Reshaping a minibinder against a LAGLIDADG homing endonuclease domain

The target was a LAGLIDADG homing endonuclease domain-containing protein from a Chloroflexota bacterium, possibly just one domain of it. The site combined helices, loops and a bit of strand, with acidic side chains beside aromatic and aliphatic ones. All structures and binding outcomes here came from computation, not experiment.

Target sequence: MPASQGRTDDVGEHPSRIRRRLVPDEAQVQIILGSLLGDARIEGGAGARRLSISEAAPRERYVWWKYERLAALADEPPMTRDGRVSFSTIAHPLFDEVIALPRTRLAGLLTALGRSVRRTDELSHGPVRISDLRQDEQCDLIRE

Starting binder, 66 residues: MKFESLEDLEKYFKKNKKKAKETGKYEKYLKNVKKYKKSGEKDPQDFRRLEALAKKVVITYKLLNQ

Folding the sequences together gives this model.
């Protein structure tokens, strides 16, 4: 294995640490925030926090929808176990930032996409219409 | 990008093995290919998960080359 100096020059850092430096785009942030205010939970300790997304198995298409949009922010694909389908994001410093904010502040950051994700999570057992999740407009990154 | 079969995946990585190895994710993909091949029942969800792992190899390579 060449000791490459072109990426980070840190022994053993590549590739898992590169993903921690990923900057979520606007849609990804909205999916994250909507999920957190809905069914998802932040797990892990400071510096290693990640978002855990879990739904009842009939909502598998919805979980895969989130997984696919989160792209490089999610690694292991969804797995169904004990009647639930779930996956977790990679560890990311965003989750340390988000866990420190009050829920009302987080809710104020939602655009149409984030509100749709939150609402869809909160319905819990109904079918999911993917078209409703695609109604988000062009949105700025989280700014207030 | 869409892969429709294990054959598509294997063909792609045969041509792109060096790039895949650089990602550090190719080994996990290969481990899951072996697991998939050993399965007596080919659940479509198992292939979907395998395709997802392959896509992680591809996207990781793109990020390394930003």
């Amino acid at each position: 294995m060449p000791a490459s100096q072109g990426r980070t020059d840190d022994v053993g850092e590549h590739p898992s640490r590169i993903r921690r430096r990923l900057v979520p785009d606007e849609a990804q942030v909205q999916i994250i925030l909507g999920s957190l205010l809905g069914d998802a939970r932040i797990e892990g300790g400071a510096g290693a926090r990640r978002l855990s997304i879990s739904e009842a198995a009939p909502r598998e298409r919805y979980v895969w929808w989130k997984y696919e949009r989160l792209a490089a922010l999610a690694d292991e694909p969804p797995m169904t176990r004990d009647g639930r389908v779930s996956f977790s994001t990679i560890a990311h410093p965003l989750f340390d930032e988000v866990i420190a904010l009050p829920r009302t502040r987080l809710a104020g950051l939602l655009t149409a996409l984030g509100r749709s994700v939150r609402r869809t999570d909160e319905l819990s057992h109904g079918p999911v219409r993917i078209s409703d999740l695609r109604q988000d407009e062009q949105c700025d990154l989280i700014r207030e | 990008m869409k892969f429709e079969s294990l054959e598509d995946l294997e063909k792609y990585f045969k041509k792109n093995k060096k790039k895949a190895k650089e990602t550090g994710k190719y080994e996990k993909y290969l481990k899951n290919v072996k697991k998939y091949k050993k399965s007596g029942e080919k659940d479509p969800q198992d292939f979907r998960r395998l395709e997802a792992l392959a896509k992680k190899v591809v996207i990781t390579y793109k990020l390394l080359n930003q």

The binder's third helix lay along the target's W64, Y67 and P77 and reached toward L22, while lysines on its second helix paired with the target's D75 and E76. A script chose the changes, all in the binder, and each round was compared with the best design so far, the incumbent.

Round 1 combined K25H, R48F and R49E. K25 had formed a salt bridge with the target's D75, R48 had paired with E68 and leaned on W64, and R49 had rested against W64, P77 and M79. The predicted interaction suffered, and the variant could not be placed reliably. Losing positive charge opposite an acidic surface was a plausible cause, though no single change could be blamed.

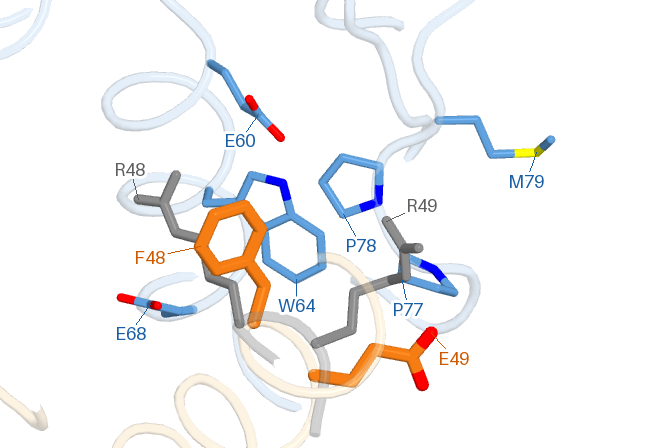
R49E and R48F near the target's W64, E68, P77 and M79, with old side chains gray, new ones orange and target residues blue. These views use one predicted model apiece and draw its polar contacts as dashes; the text goes by what most predictions agree on, which may be fewer bonds.

Round 2 tried R49D, A52V and L53F. All three original residues touched the target's P77, with R49 also on W64 and M79, and A52 on W64 and Y67. The result was a probable impairment, again without a trustworthy binding mode. Aspartate could have lacked arginine's reach, or the larger residues could have crowded the proline.

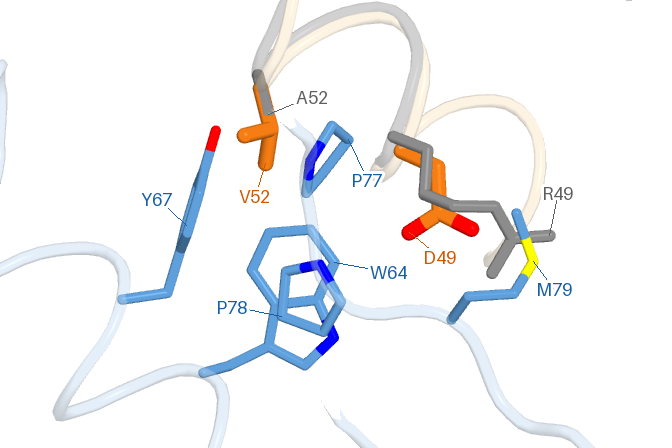
A52V and R49D, superimposed on the earlier design's pose, by the target's W64, Y67, P77 and M79.

Round 3 was K56Q. The lysine had lain against the target's Y67 and D75 and hydrogen bonded to the backbone of A71 and A74. The computed verdict was a large gain, and this became the incumbent. Glutamine packed against Y67 and A74 and hydrogen bonded to Y67 and the backbone of A74 and D75, while the binder's K25 also reached the A74 backbone. A shorter, neutral side chain probably fitted this spot more comfortably than a partly buried charge.

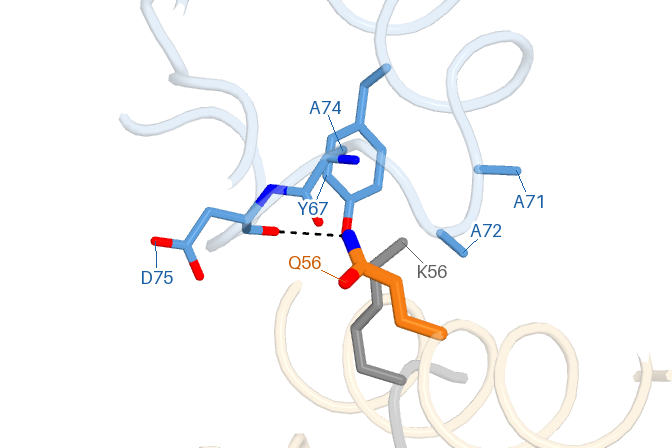
K56Q among the target's Y67, A71, A74 and D75.

Round 4 made L63A, trimming a leucine that sat on the target's L22. There was reason to expect stronger binding, so the change was kept. Alanine only grazed L22 and A72, but the binder's I59 packed on A71 and A72, and its A52 backbone bonded to Y67, although Q56 lost hydrogen bonds. Less bulk may have let the helix settle differently.

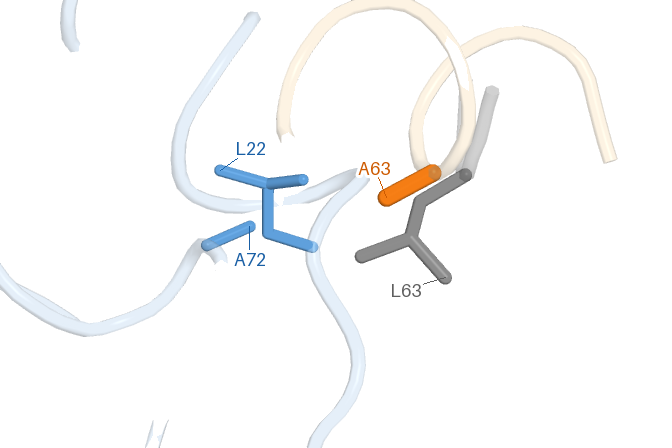
L63A beside the target's L22 and A72.

Round 5 tested Q45E, at a glutamine with no consistent target contact in this incumbent. The predicted interaction was essentially unaffected, and the change was dropped. The glutamate sat near the target's E60, where water may have softened the repulsion between like charges.

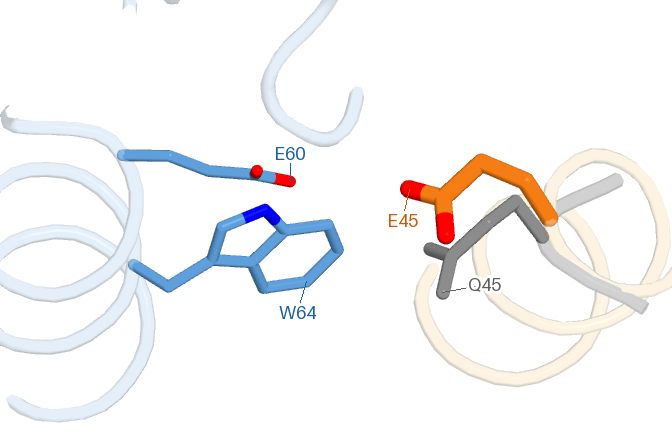
Q45E near the target's E60 and W64.

Round 6 paired Q45E with S5N and D8E, none of the original residues having a lasting hold on the target. It was a probable wash. The binder's E45 again approached the target's E60, while N5 and E8 stayed out of the interface, which likely explained their lack of effect.

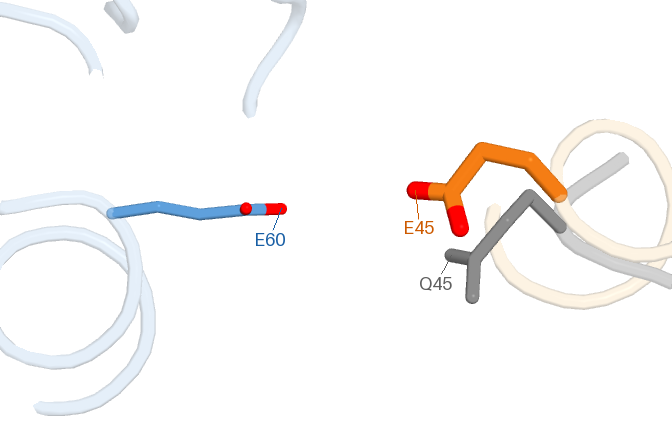
Q45E with the target's E60.

Round 7 brought L9I and Y12W in the first helix and N65H in the third, replacing residues with no stable target contact. The modelled verdict was a gain, and all three were carried forward. The new residues made no steady contact either. Elsewhere, the binder's K28 packed on the target's D75, and Q56 exchanged packing and a bond to the A71 backbone for hydrogen bonds to Y67 and the A74 backbone. An indirect effect through the binder's fold was possible, but no change could be singled out.

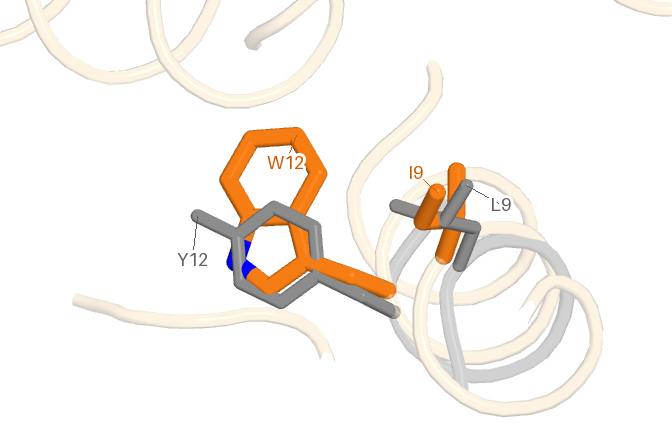
L9I and Y12W, with no target residue close enough to draw.

Round 8 was V33A, at a second-helix position outside the interface. Binding was expected to be neither stronger nor weaker, and the incumbent stayed. Alanine also remained clear of the target, and small shifts around the binder's K28, Q56 and I59 apparently evened out.

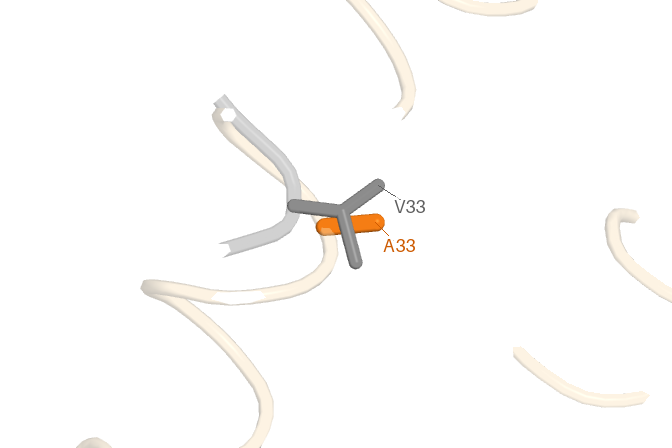
V33A, with no target residue within drawing range.

Round 9 returned to Q45E, now with the glutamine hydrogen bonded to the target's E60. The computed interaction was about unchanged. Swapping that bond for neighboring negative charges cost nothing evident, suggesting that the bond contributed little.

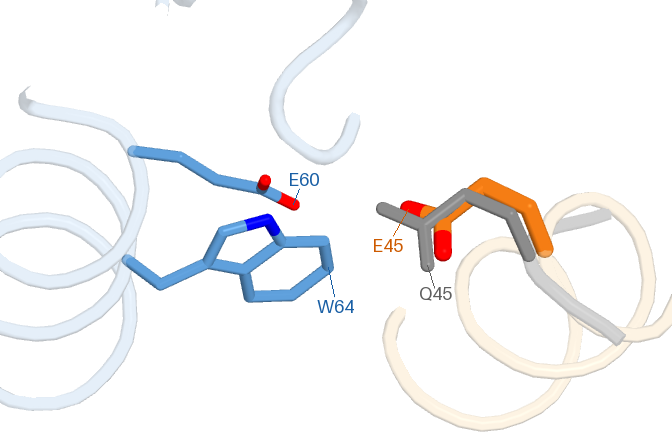
Q45E alongside the target's E60 and W64.

Round 10 made L64I. In the incumbent, this leucine nestled against the target's I18, R21 and L22, and its backbone hydrogen bonded to R21. The change was a probable impairment. Isoleucine kept I18 and R21 but let go of L22, as did the binder's T60. Branching next to the backbone seemed to suit this patch less well, despite equal size and similar hydrophobicity.

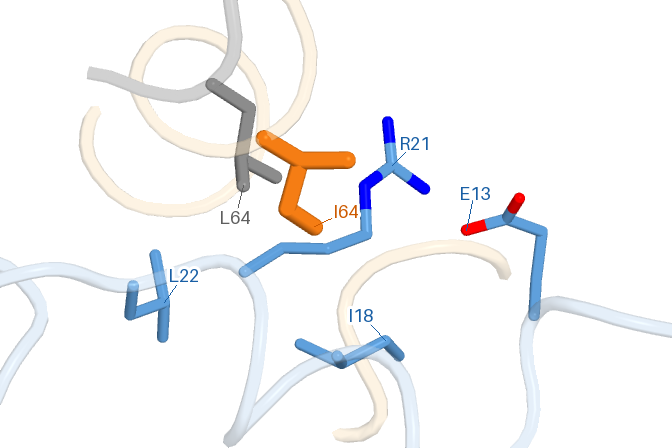
L64I facing the target's I18, R21 and L22.

Round 11 tried E22F, at a first-helix glutamate that just brushed the target's I18. The predicted verdict was a large loss. Phenylalanine likewise only skimmed I18, while the binder's Q45 lost its bond to E60 and Q56 lost its bonds to the A74 and D75 backbone. The local contacts did not explain so large a drop.

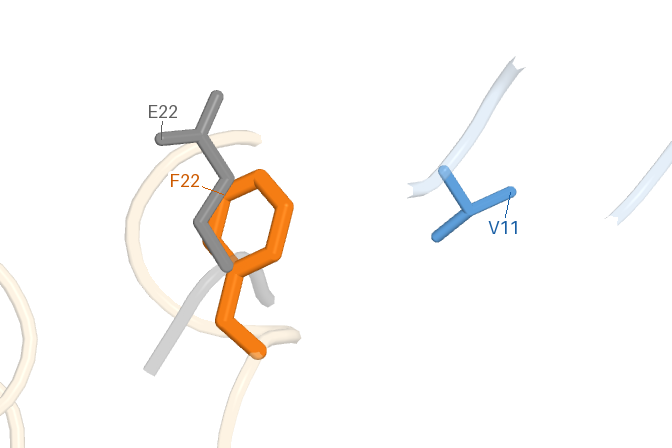
E22F near the target's V11.

Round 12 combined Q45E, D46L and L64I. Q45 had bonded to the target's E60, D46 had no regular partner, and L64 had occupied the I18, R21 and L22 patch. There was reason to expect weaker binding. E45 sat near E60, L46 stayed out of contact, and I64 lost both L22 and the backbone bond to R21. New bonds from the binder's R49 to the P77 and P78 backbone did not compensate. L64I was the likeliest cause, having hurt on its own.

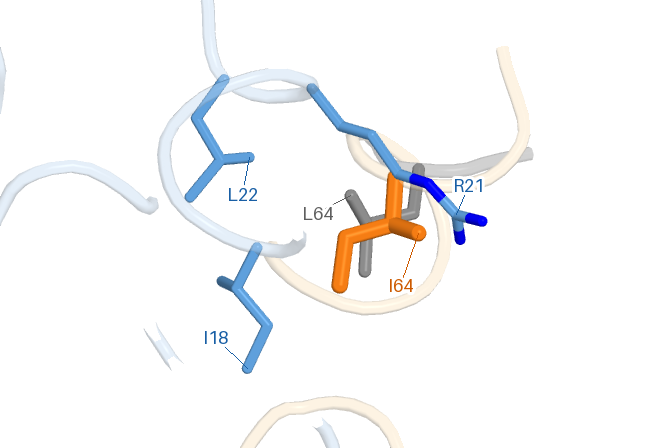
L64I with the target's I18, R21 and L22.

Round 13 grouped D8E, D43S and Q45E. Only Q45 had a steady contact, its bond to the target's E60. The modelled interaction was largely unaffected. E8 and S43 did not engage the target, and the binder's E45 again seemed to tolerate its acidic neighbor.

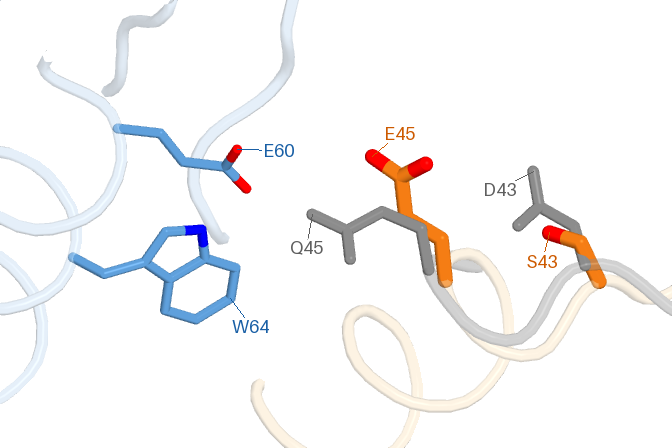
Q45E and D43S, with the target's E60 and W64.

Round 14 made K28E, L53M and L64H. K28 had lain on the target's D75 and E76, forming a salt bridge with D75, while L53 had covered P77 and L64 had met I18, R21 and L22. This was a probable severe impairment, with no dependable placement. A charge reversal facing acidic residues and a polar ring in a hydrophobic patch were both suspects, but their effects could not be separated from that of L53M.

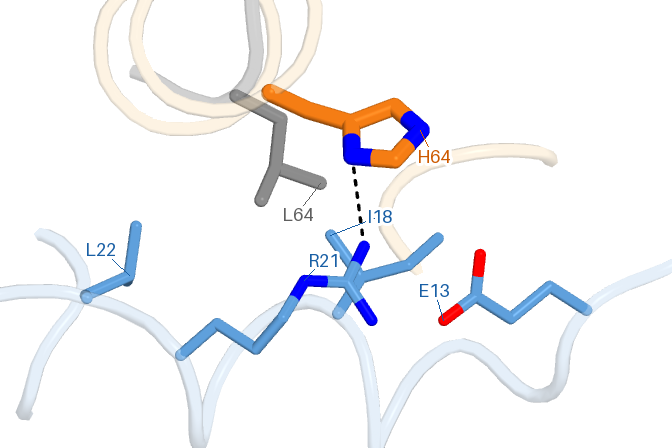
L64H by the target's I18, R21 and L22.

Round 15 was K31R, at a lysine that did not steadily touch the target. The computed verdict was neutral. Arginine found no partner either, and the binder's K28 lost its packing on the target's D75 without evident cost. Exchanging positive side chains outside the interface probably mattered little.

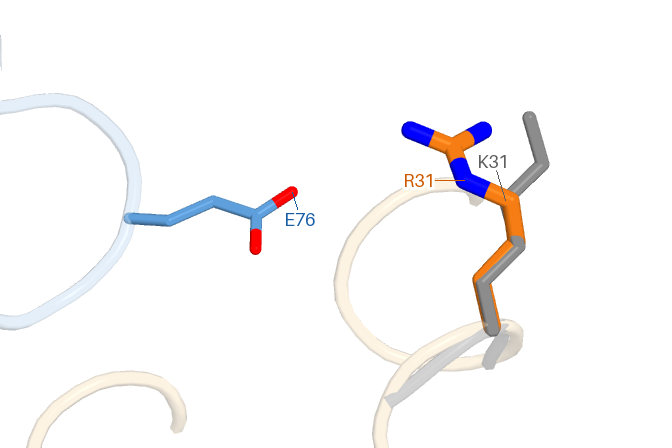
K31R near the target's E76.

Round 16 tested Q56A, removing the glutamine's hydrogen bonds to the target's Y67 and the backbone of A74 and D75. Binding was expected to be about as strong as before, and glutamine was retained. Alanine had only slight contact with Y67, while the binder's I59 packed on A71. This suggested that the round 3 gain owed more to removing lysine than to glutamine's particular bonds.

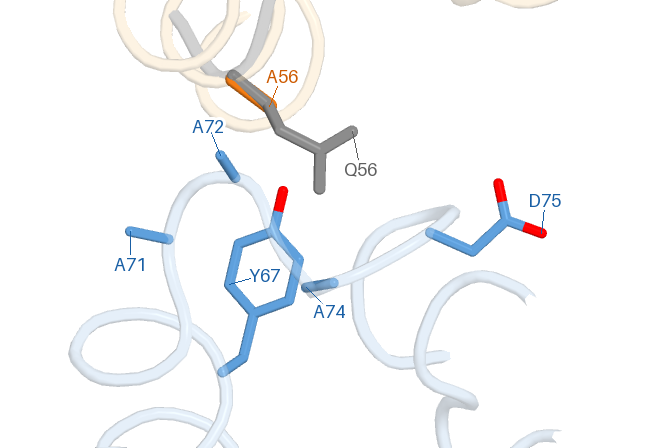
Q56A amid the target's Y67, A71, A74 and D75.

Round 17 combined G24L, Q56W and L64E. The loop glycine had grazed the target's I18, Q56 had bonded to Y67 and the nearby loop, and L64 had packed on I18, R21 and L22. The predicted interaction suffered badly, and no convincing complex emerged. Tryptophan may have been too bulky, glutamate too polar, or leucine unable to adopt the glycine's backbone shape.

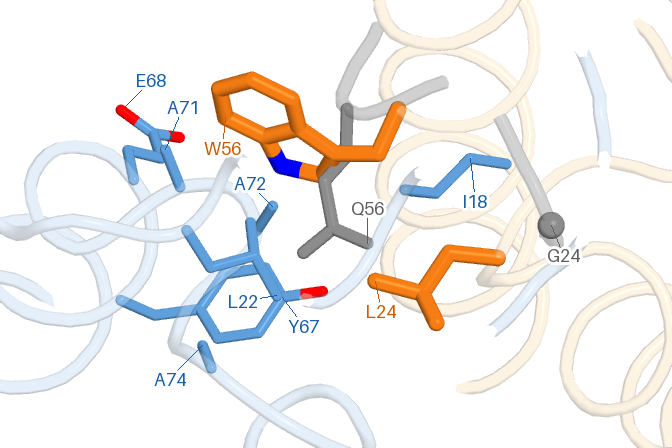
Q56W and G24L, with the target's I18, L22, Y67 and A74.

Round 18 tried L64T, again replacing the leucine on the target's I18, R21 and L22. It was a probable impairment. Threonine held R21 and L22 but missed I18, and the binder's Q56 lost its bonds to the A74 and D75 backbone. Like isoleucine, it branches beside the backbone and covered only part of the patch, which may explain both results.

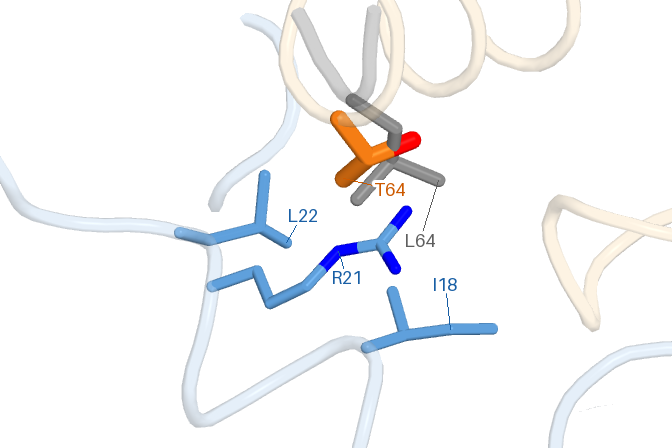
L64T against the target's I18, R21 and L22.

Round 19 made R48V. The arginine now formed a salt bridge with the target's E60 and lay against W64. The predicted verdict was neutral, so the incumbent stood. Valine kept the W64 contact without the salt bridge, implying that the charge was dispensable here.

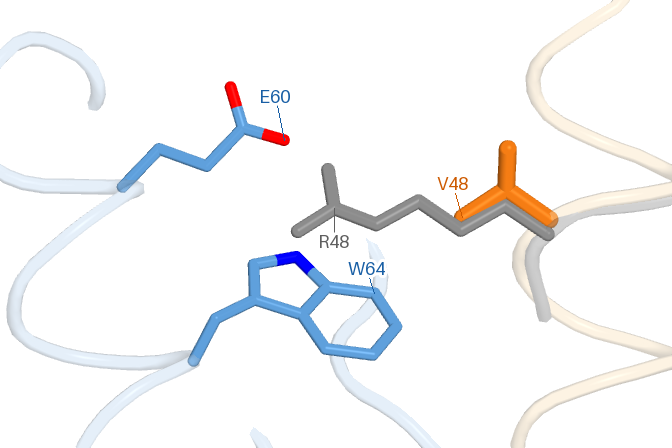
R48V next to the target's E60 and W64.

The best design overall came from round 7 and carried L9I, Y12W, K56Q, L63A and N65H. It was predicted to bind far better than the start, with a confidently modelled interface.

Final sequence: MKFESLEDIEKWFKKNKKKAKETGKYEKYLKNVKKYKKSGEKDPQDFRRLEALAKQVVITYKALHQ

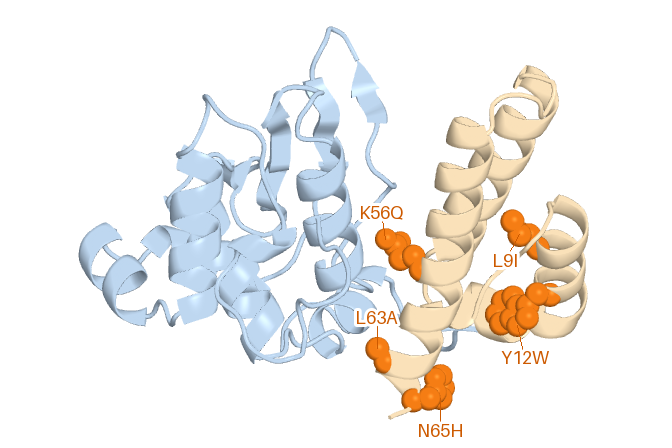
The final complex, with the target pale blue, the binder pale orange and side chains that differ from the start as orange spheres.

For this target, the predictions favor a helix that covers two hydrophobic patches. The binder's R49, A52 and L53 lay over the patch formed by the target's W64, Y67, P77 and M79, and its T60 and L64 served the one around I18, R21 and L22. Leucine was preferred at binder position 64, alanine over leucine at 63, and glutamine or alanine over lysine at 56. The binder's K25 and K28 held the target loop from A72 to E76, while positions 45 and 48 tolerated losing their polar bonds to E60.

The predictions argue against isoleucine or threonine at binder position 64 and phenylalanine at 22. They also caution against acidic residues at 28, 49 or 64 and extra bulk at 24, 52, 53 or 56, though those were only tested alongside other changes.